# Designing a minibinder for a putative pre-16S rRNA nuclease

The target is a putative pre-16S rRNA nuclease from Chloroflexota.

Target sequence: MNKYPGKVMALDLGDTRIGIALSDATRTIAKAYQVIKRKSRAEDFARYQRIIDEQKVTLLVVGLPVRLDGTDSPQTAWVRDYTAELAANVSVPVALHDEALTTRAAESSLREMGIRGKKARQRVDAVAAALILQSFLDETAGKGASL

Starting binder: QSPNSFTFEEVKELGKKAMIVYKRYIKQGKTITGVRAVVENFEFIVDEDIEDEKEKAILYKDVNKLFVLLKEYIKANQ

All structures and outcomes here come from computational predictions of the binding interface, not from measurements.

## Design 1

Problem: The starting binder is our first parent, the design to beat. Its Glu40, in helix 2, only grazes target Ala30, Ala32, Val127, Ala130 and Leu131. Is Glu40→Leu predicted to be better, worse or a tie?

Solution: Better, so this becomes the parent. Leu40 packs against target Ala130 and Leu131, a nonpolar patch that probably suits leucine better than a charged group. Binder Thr33 also reaches target Leu131, and binder Arg36 gains a salt bridge to target Asp138.

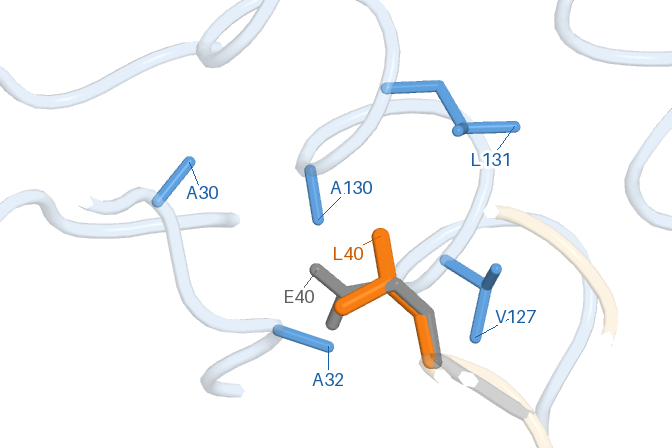
Glu40→Leu, with the old side chain gray, the new one orange, and target Ala30, Ala32, Val127, Ala130 and Leu131 blue. Here and below, any dashes link polar atoms that lie close in one sampled model; a bond that most other predictions lack is treated as absent in the text.

## Design 2

Problem: Binder Leu59 and Val68, in helix 3, make no consistent target contact. What is the predicted effect of Leu59→Ser with Val68→Lys on binding?

Solution: Strongly negative. The binder can no longer be placed reliably on the target. Contacts do not explain this, but removing hydrophobic side chains may destabilize the binder's own fold.

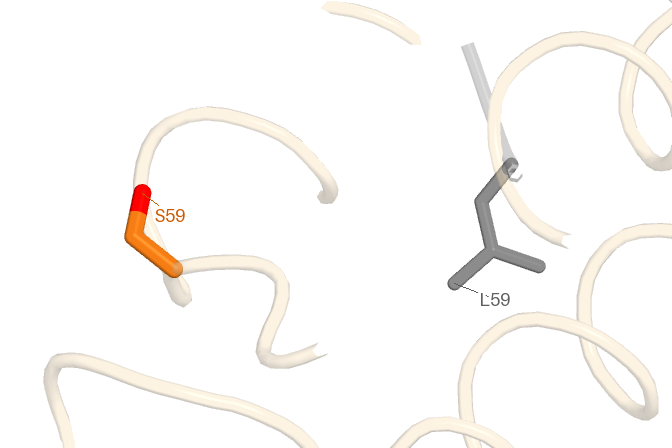
Leu59→Ser, overlaid on the parent's pose, with no target residue close enough to draw.

## Design 3

Problem: Binder Tyr25, in helix 1, rests against target Glu112, while binder Tyr60, in helix 3, hydrogen-bonds to target Lys31. Would Tyr25→His with Tyr60→Glu make the binder better?

Solution: Probably not; it looks far worse, and no dependable complex is predicted. Either tyrosine could be supporting the interface or the fold.

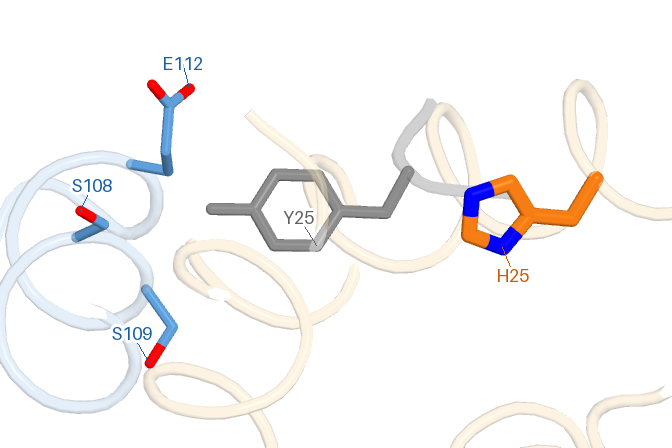
Tyr25→His, overlaid on the parent's pose, near target Ser108, Ser109 and Glu112.

## Design 4

Problem: Phe6, in the binder's opening loop, touches target Ile115, Lys119 and Arg123. Binder Val21, in helix 1, touches target Glu112. Should Phe6→Tyr with Val21→Arg be tagged better, worse or a tie?

Solution: Far worse, by prediction. Arg21 still meets target Glu112, but Tyr6 loses target Ile115. The binder shifts, giving up packing at its Asn4, Ala18 and Ala37. Either the added hydroxyl or the long, charged arginine may be hard to accommodate.

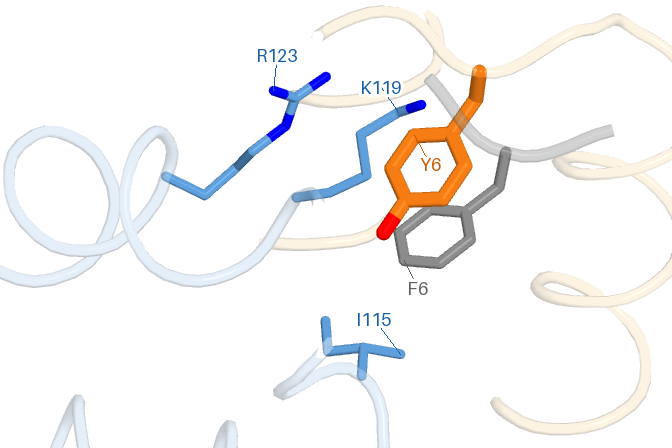
Phe6→Tyr beside target Ile115, Lys119 and Arg123.

## Design 5

Problem: Binder Arg24, in helix 1, forms a salt bridge with target Glu112. What effect is Arg24→Asn expected to have on binding?

Solution: Strongly negative, with no convincing bound arrangement. Asparagine is shorter and uncharged, so this lone substitution suggests that the salt bridge helps anchor helix 1.

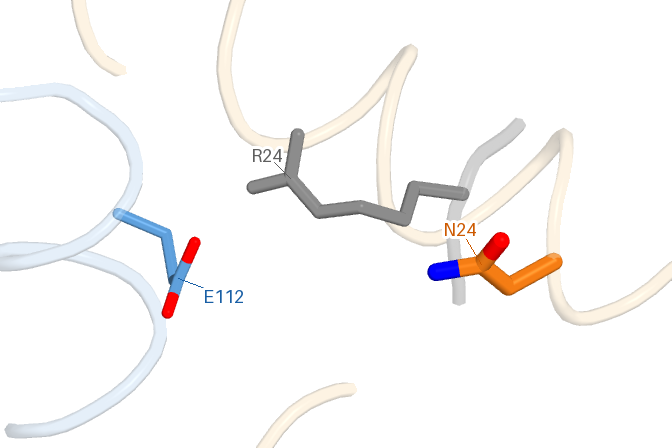
Arg24→Asn, overlaid on the parent's pose, near target Glu112.

## Design 6

Problem: Binder Asn41, in helix 2, hydrogen-bonds to the target's Ser109 and Ala106 backbone and touches its Leu110 and Val127. Binder Val21 meets target Glu112. Would Val21→Leu with Asn41→Thr improve binding?

Solution: Probably not; predicted binding looks unchanged, and the parent stays. Leu21 keeps target Glu112, while Thr41 keeps target Ser109 and Leu110 but trades Ala106 and Val127 for Met113. Elsewhere, binder Tyr25 gains a hydrogen bond and binder Ala37 loses one, so gains and losses may cancel.

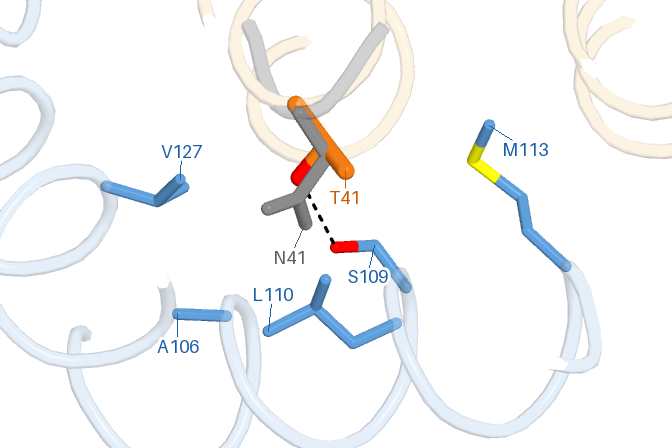
Asn41→Thr among target Ala106, Ser109, Leu110, Met113 and Val127.

## Design 7

Problem: Binder Tyr22, in helix 1, has no lasting target contact, whereas binder Asn41 meets target Ala106, Ser109, Leu110 and Val127. Is Tyr22→Ile with Asn41→Ser better, worse or a tie?

Solution: Better in the prediction, and both substitutions join Leu40 in the parent. Ile22 stays off the target, Ser41 keeps the hydrogen bond to target Ser109 and the contact with Leu110, and binder Phe42 now reaches target Met113. The small serine may let helix 2 settle more comfortably, but neither substitution can be credited alone.

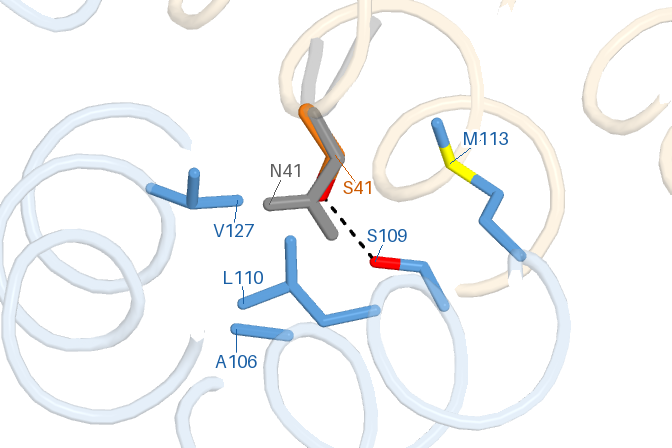
Asn41→Ser among target Ala106, Ser109, Leu110, Met113 and Val127.

## Design 8

Problem: Binder Tyr25 lies against target Glu112. What is the predicted effect of Tyr25→Phe on binding?

Solution: Neutral, so the parent is kept. Phe25 makes the same contact, suggesting that the hydroxyl contributes little.

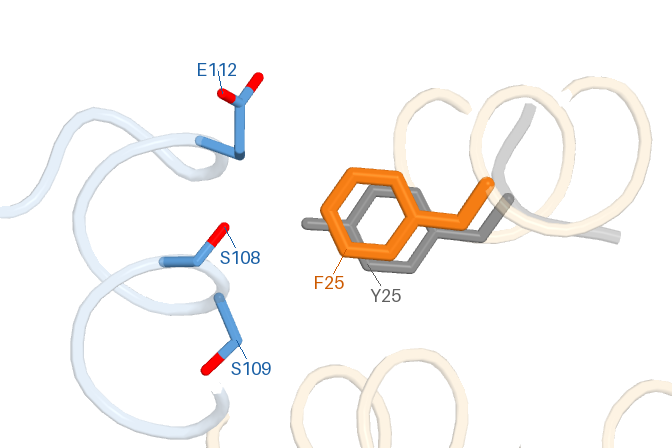
Tyr25→Phe near target Ser108, Ser109 and Glu112.

## Design 9

Problem: Binder Ala18, in helix 1, touches target Met113. Binder Arg36, in helix 2, lies along target Leu131 and Gln134 and pairs with Asp138. Would Ala18→Phe with Arg36→Phe help?

Solution: Probably not; the prediction is far worse. Phe18 reaches target Met113 and Ile115, but binder Phe42 loses its contact with that methionine. Phe36 keeps the packing without the salt bridge. Crowding, the missing charge or both could be responsible.

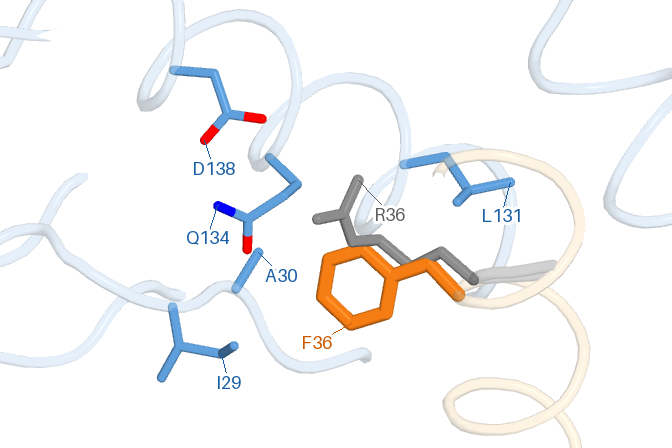
Arg36→Phe near target Leu131, Gln134 and Asp138.

## Design 10

Problem: In helix 2, binder Ala37 touches target Ala105 and Leu131, and its backbone hydrogen-bonds to target Ser109. Binder Leu40 covers target Ala130 and Leu131. What does Ala37→Asn with Leu40→Met do to predicted binding?

Solution: The effect is strongly negative. Asn37 retains only target Leu131, and Met40 only target Ala130. Binder Ser41 gains target Val127 but loses its hydrogen bond to target Ser109. Perhaps the larger, polar asparagine disturbs a close fit, though methionine may contribute.

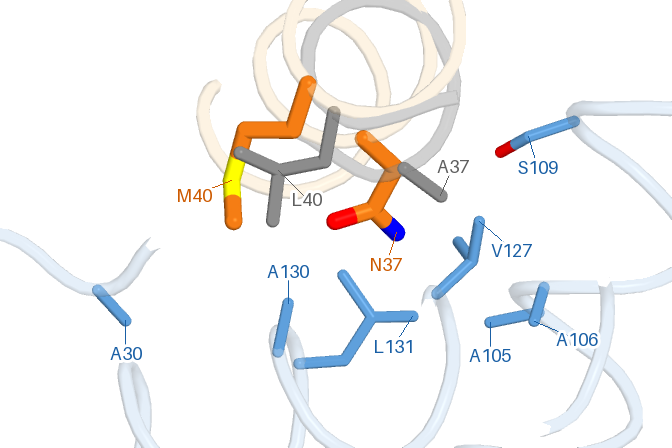
Ala37→Asn and Leu40→Met near target Ala105, Ser109, Ala130 and Leu131.

## Design 11

Problem: Binder Phe44, in helix 2, nestles among target Ala32, Tyr33, Arg123 and Ala126. Would Phe44→Ile make a better binder?

Solution: Probably not; it is predicted to be worse. Ile44 keeps both alanines and adds target Val127, but loses target Tyr33 and Arg123. Binder Glu48 also loses its salt bridge to that arginine. A flat ring likely spans this site better than a short, branched side chain.

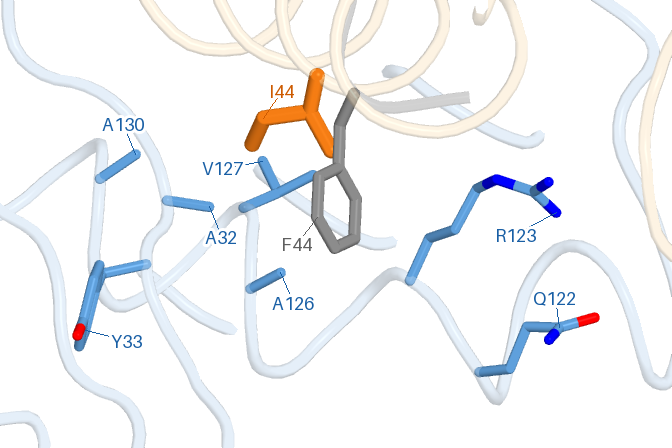
Phe44→Ile among target Ala32, Tyr33, Arg123, Ala126 and Val127.

## Design 12

Problem: Binder Leu14, in helix 1, contacts target Met113 and Ile115, and binder Ser41 meets target Ser109 and Leu110. Does Leu14→Met with Ser41→Tyr come out better, worse or tied?

Solution: Worse, as modelled. Tyr41 touches target Leu110, Ile115, Arg123 and Val127, and hydrogen-bonds to the target's Ala120 backbone instead of Ser109. Meanwhile, Met14 only brushes target Met113, and binder Asn4, Phe6 and Ala18 lose some packing. The tyrosine may displace useful neighbours, or methionine may fit less well than leucine.

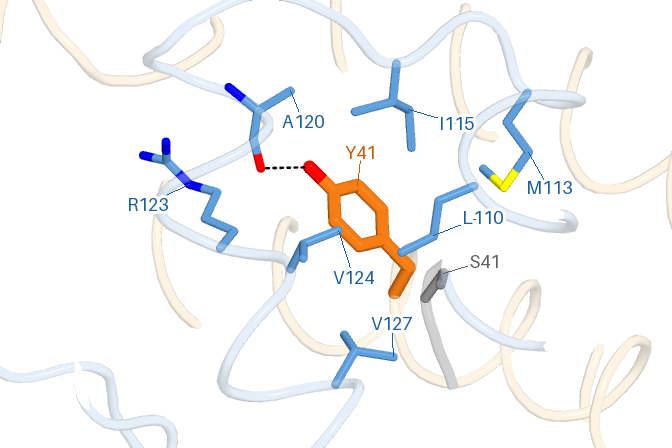
Ser41→Tyr near target Leu110, Ile115, Ala120, Arg123 and Val127.

## Design 13

Problem: Binder Leu14 sits against target Met113 and Ile115. What is the expected effect of Leu14→Asn on binding?

Solution: Strongly negative, leaving the binder's placement uncertain. A short, polar amide is probably a poor partner for these hydrophobic side chains.

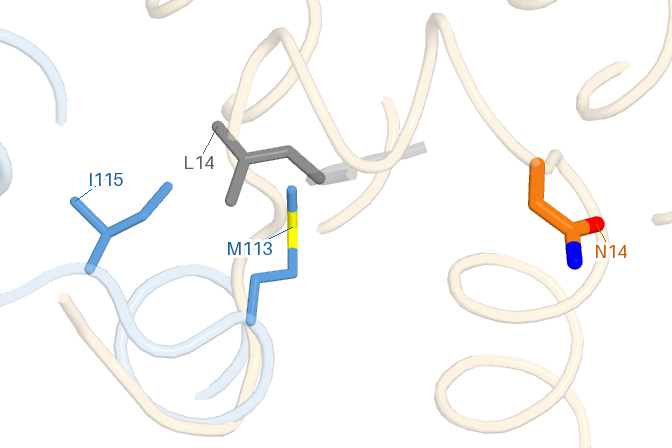
Leu14→Asn, overlaid on the parent's pose, near target Met113 and Ile115.

## Design 14

Problem: In helix 2, binder Leu40 contacts target Ala130 and Leu131, and binder Phe42 contacts target Met113. Would Leu40→Val with Phe42→Trp be an improvement?

Solution: Probably not; the prediction is about the same, and neither is carried forward. Val40 packs against target Val127 instead, while Trp42 only skims target Met113. The target's nonpolar patch seems to accept more than one hydrophobic shape at binder position 40.

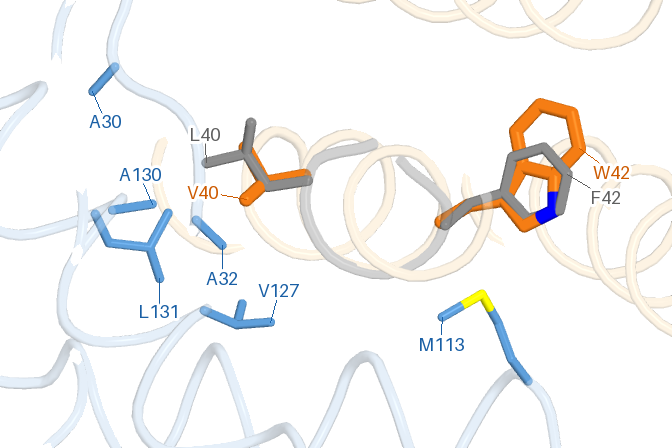
Leu40→Val and Phe42→Trp near target Met113, Val127, Ala130 and Leu131.

## Design 15

Problem: Binder Leu14 touches target Met113 and Ile115, and binder Glu43, in helix 2, touches target Lys31. Which tag fits Leu14→Gln with Glu43→Ala: better, worse or tie?

Solution: Worse, according to the prediction. Gln14 holds only target Ile115, Ala43 has no stable contact, and other contacts rearrange. Every replacement of Leu14 so far accompanies a decline, suggesting that leucine fits particularly well, although losing Glu43 may also matter.

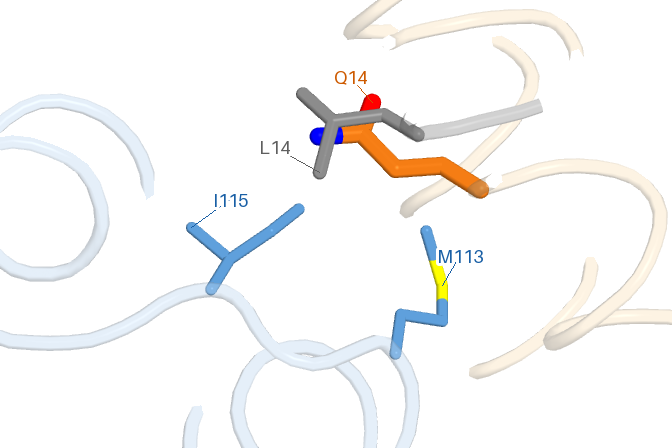
Leu14→Gln beside target Met113 and Ile115.

## Design 16

Problem: Binder Asp47, in helix 2, forms a salt bridge with target Lys31. How does Asp47→Trp affect predicted binding?

Solution: Neutrally, so the parent stands. Trp47 leans against target Tyr33, and this aromatic contact may offset the lost charge pair.

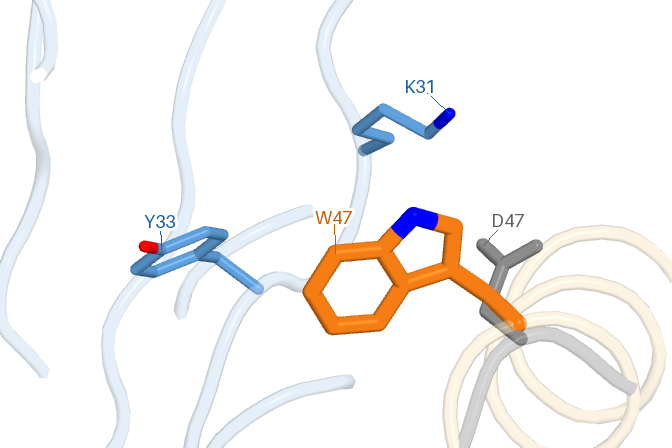
Asp47→Trp beside target Lys31 and Tyr33.

## Design 17

Problem: In the binder's opening loop, Pro3 grazes target Lys119, while Phe6 contacts target Ile115, Lys119 and Arg123. Would Pro3→Gln with Phe6→Ile make the binder better?

Solution: Probably not; the modelled result is far worse. Gln3 makes no persistent contact, Ile6 scarcely reaches target Arg123, and binder Asn4 loses its backbone hydrogen bond to that arginine. The loop may depend on the aromatic ring or on proline's stiffness.

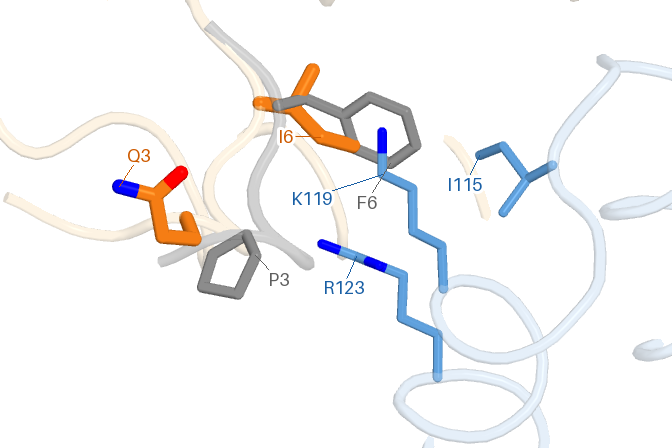
Phe6→Ile and Pro3→Gln with target Ile115, Lys119 and Arg123.

## Design 18

Problem: Binder Asn4, in the same loop, touches target Lys118 and Gln122, and its backbone hydrogen-bonds to target Arg123. Binder Tyr25 meets target Glu112. Is Asn4→Asp with Tyr25→Phe better, worse or a tie?

Solution: A predicted tie, leaving the parent in place. Both positions keep their contacts, and Asp4 adds a salt bridge to target Lys118 and a hydrogen bond to target Gln122. These bring no evident gain, perhaps because water competes for the same groups.

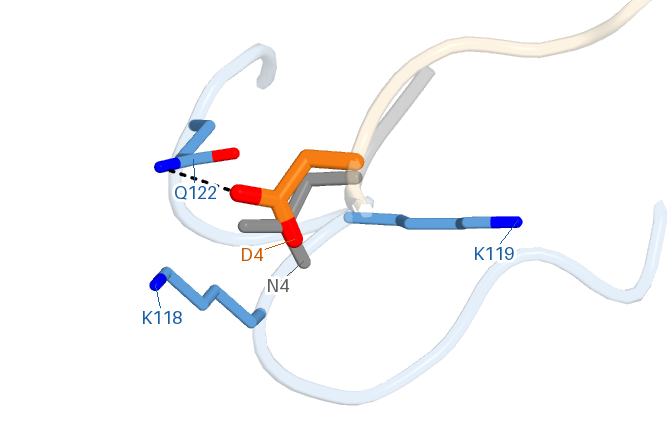
Asn4→Asp near target Lys118, Lys119 and Gln122.

## Design 19

Problem: Binder Pro3 makes only glancing contact with target Lys119. What is the predicted effect of Pro3→Gln alone on binding?

Solution: Neutral, and it is not adopted. Gln3 finds no regular partner on the target. Since this substitution is tolerated, Phe6→Ile is the likely cause of the decline in design 17.

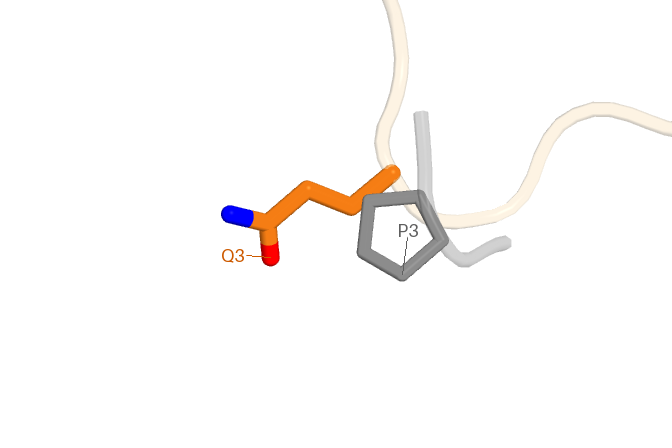
Pro3→Gln, with no target residue close enough to draw.

## What this target wants from a binder

The best overall is design 7, which carries Tyr22→Ile, Glu40→Leu and Asn41→Ser. It is predicted to be far better than the start, with a confidently modelled interface.

Final binder: QSPNSFTFEEVKELGKKAMIVIKRYIKQGKTITGVRAVVLSFEFIVDEDIEDEKEKAILYKDVNKLFVLLKEYIKANQ

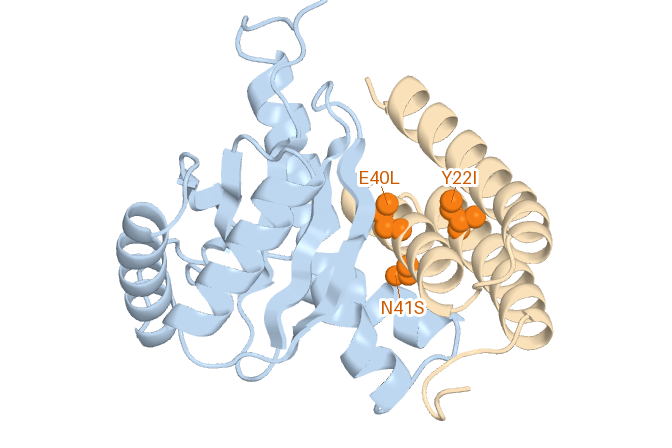
The final complex, with the target pale blue, the binder pale orange and the side chains that differ from the start as orange spheres.

Along binder helix 2, the predictions favor a hydrophobic residue such as leucine at position 40, facing target Ala130 and Leu131, and an aromatic ring at 44, against target Tyr33 and Arg123. Small residues at binder positions 37 and 41 appear to suit the surface around target Ser109, and binder Arg36 pairs with target Asp138, though the evidence for these three comes from paired substitutions.

In helix 1 and the opening loop, the predictions favor binder Leu14 against target Met113 and Ile115, binder Phe6 against target Ile115, Lys119 and Arg123, and binder Arg24 opposite target Glu112. Binder positions 3, 4, 25 and 47 tolerate some change without benefit.

The predictions argue against polar residues at binder position 14, removing the rings at 6 or 44, and losing the arginine at 24. Paired substitutions also suggest caution with bulky rings at 18 and 41, and with replacing the hydrophobic residues of helix 3, even where they make no consistent contact with the target.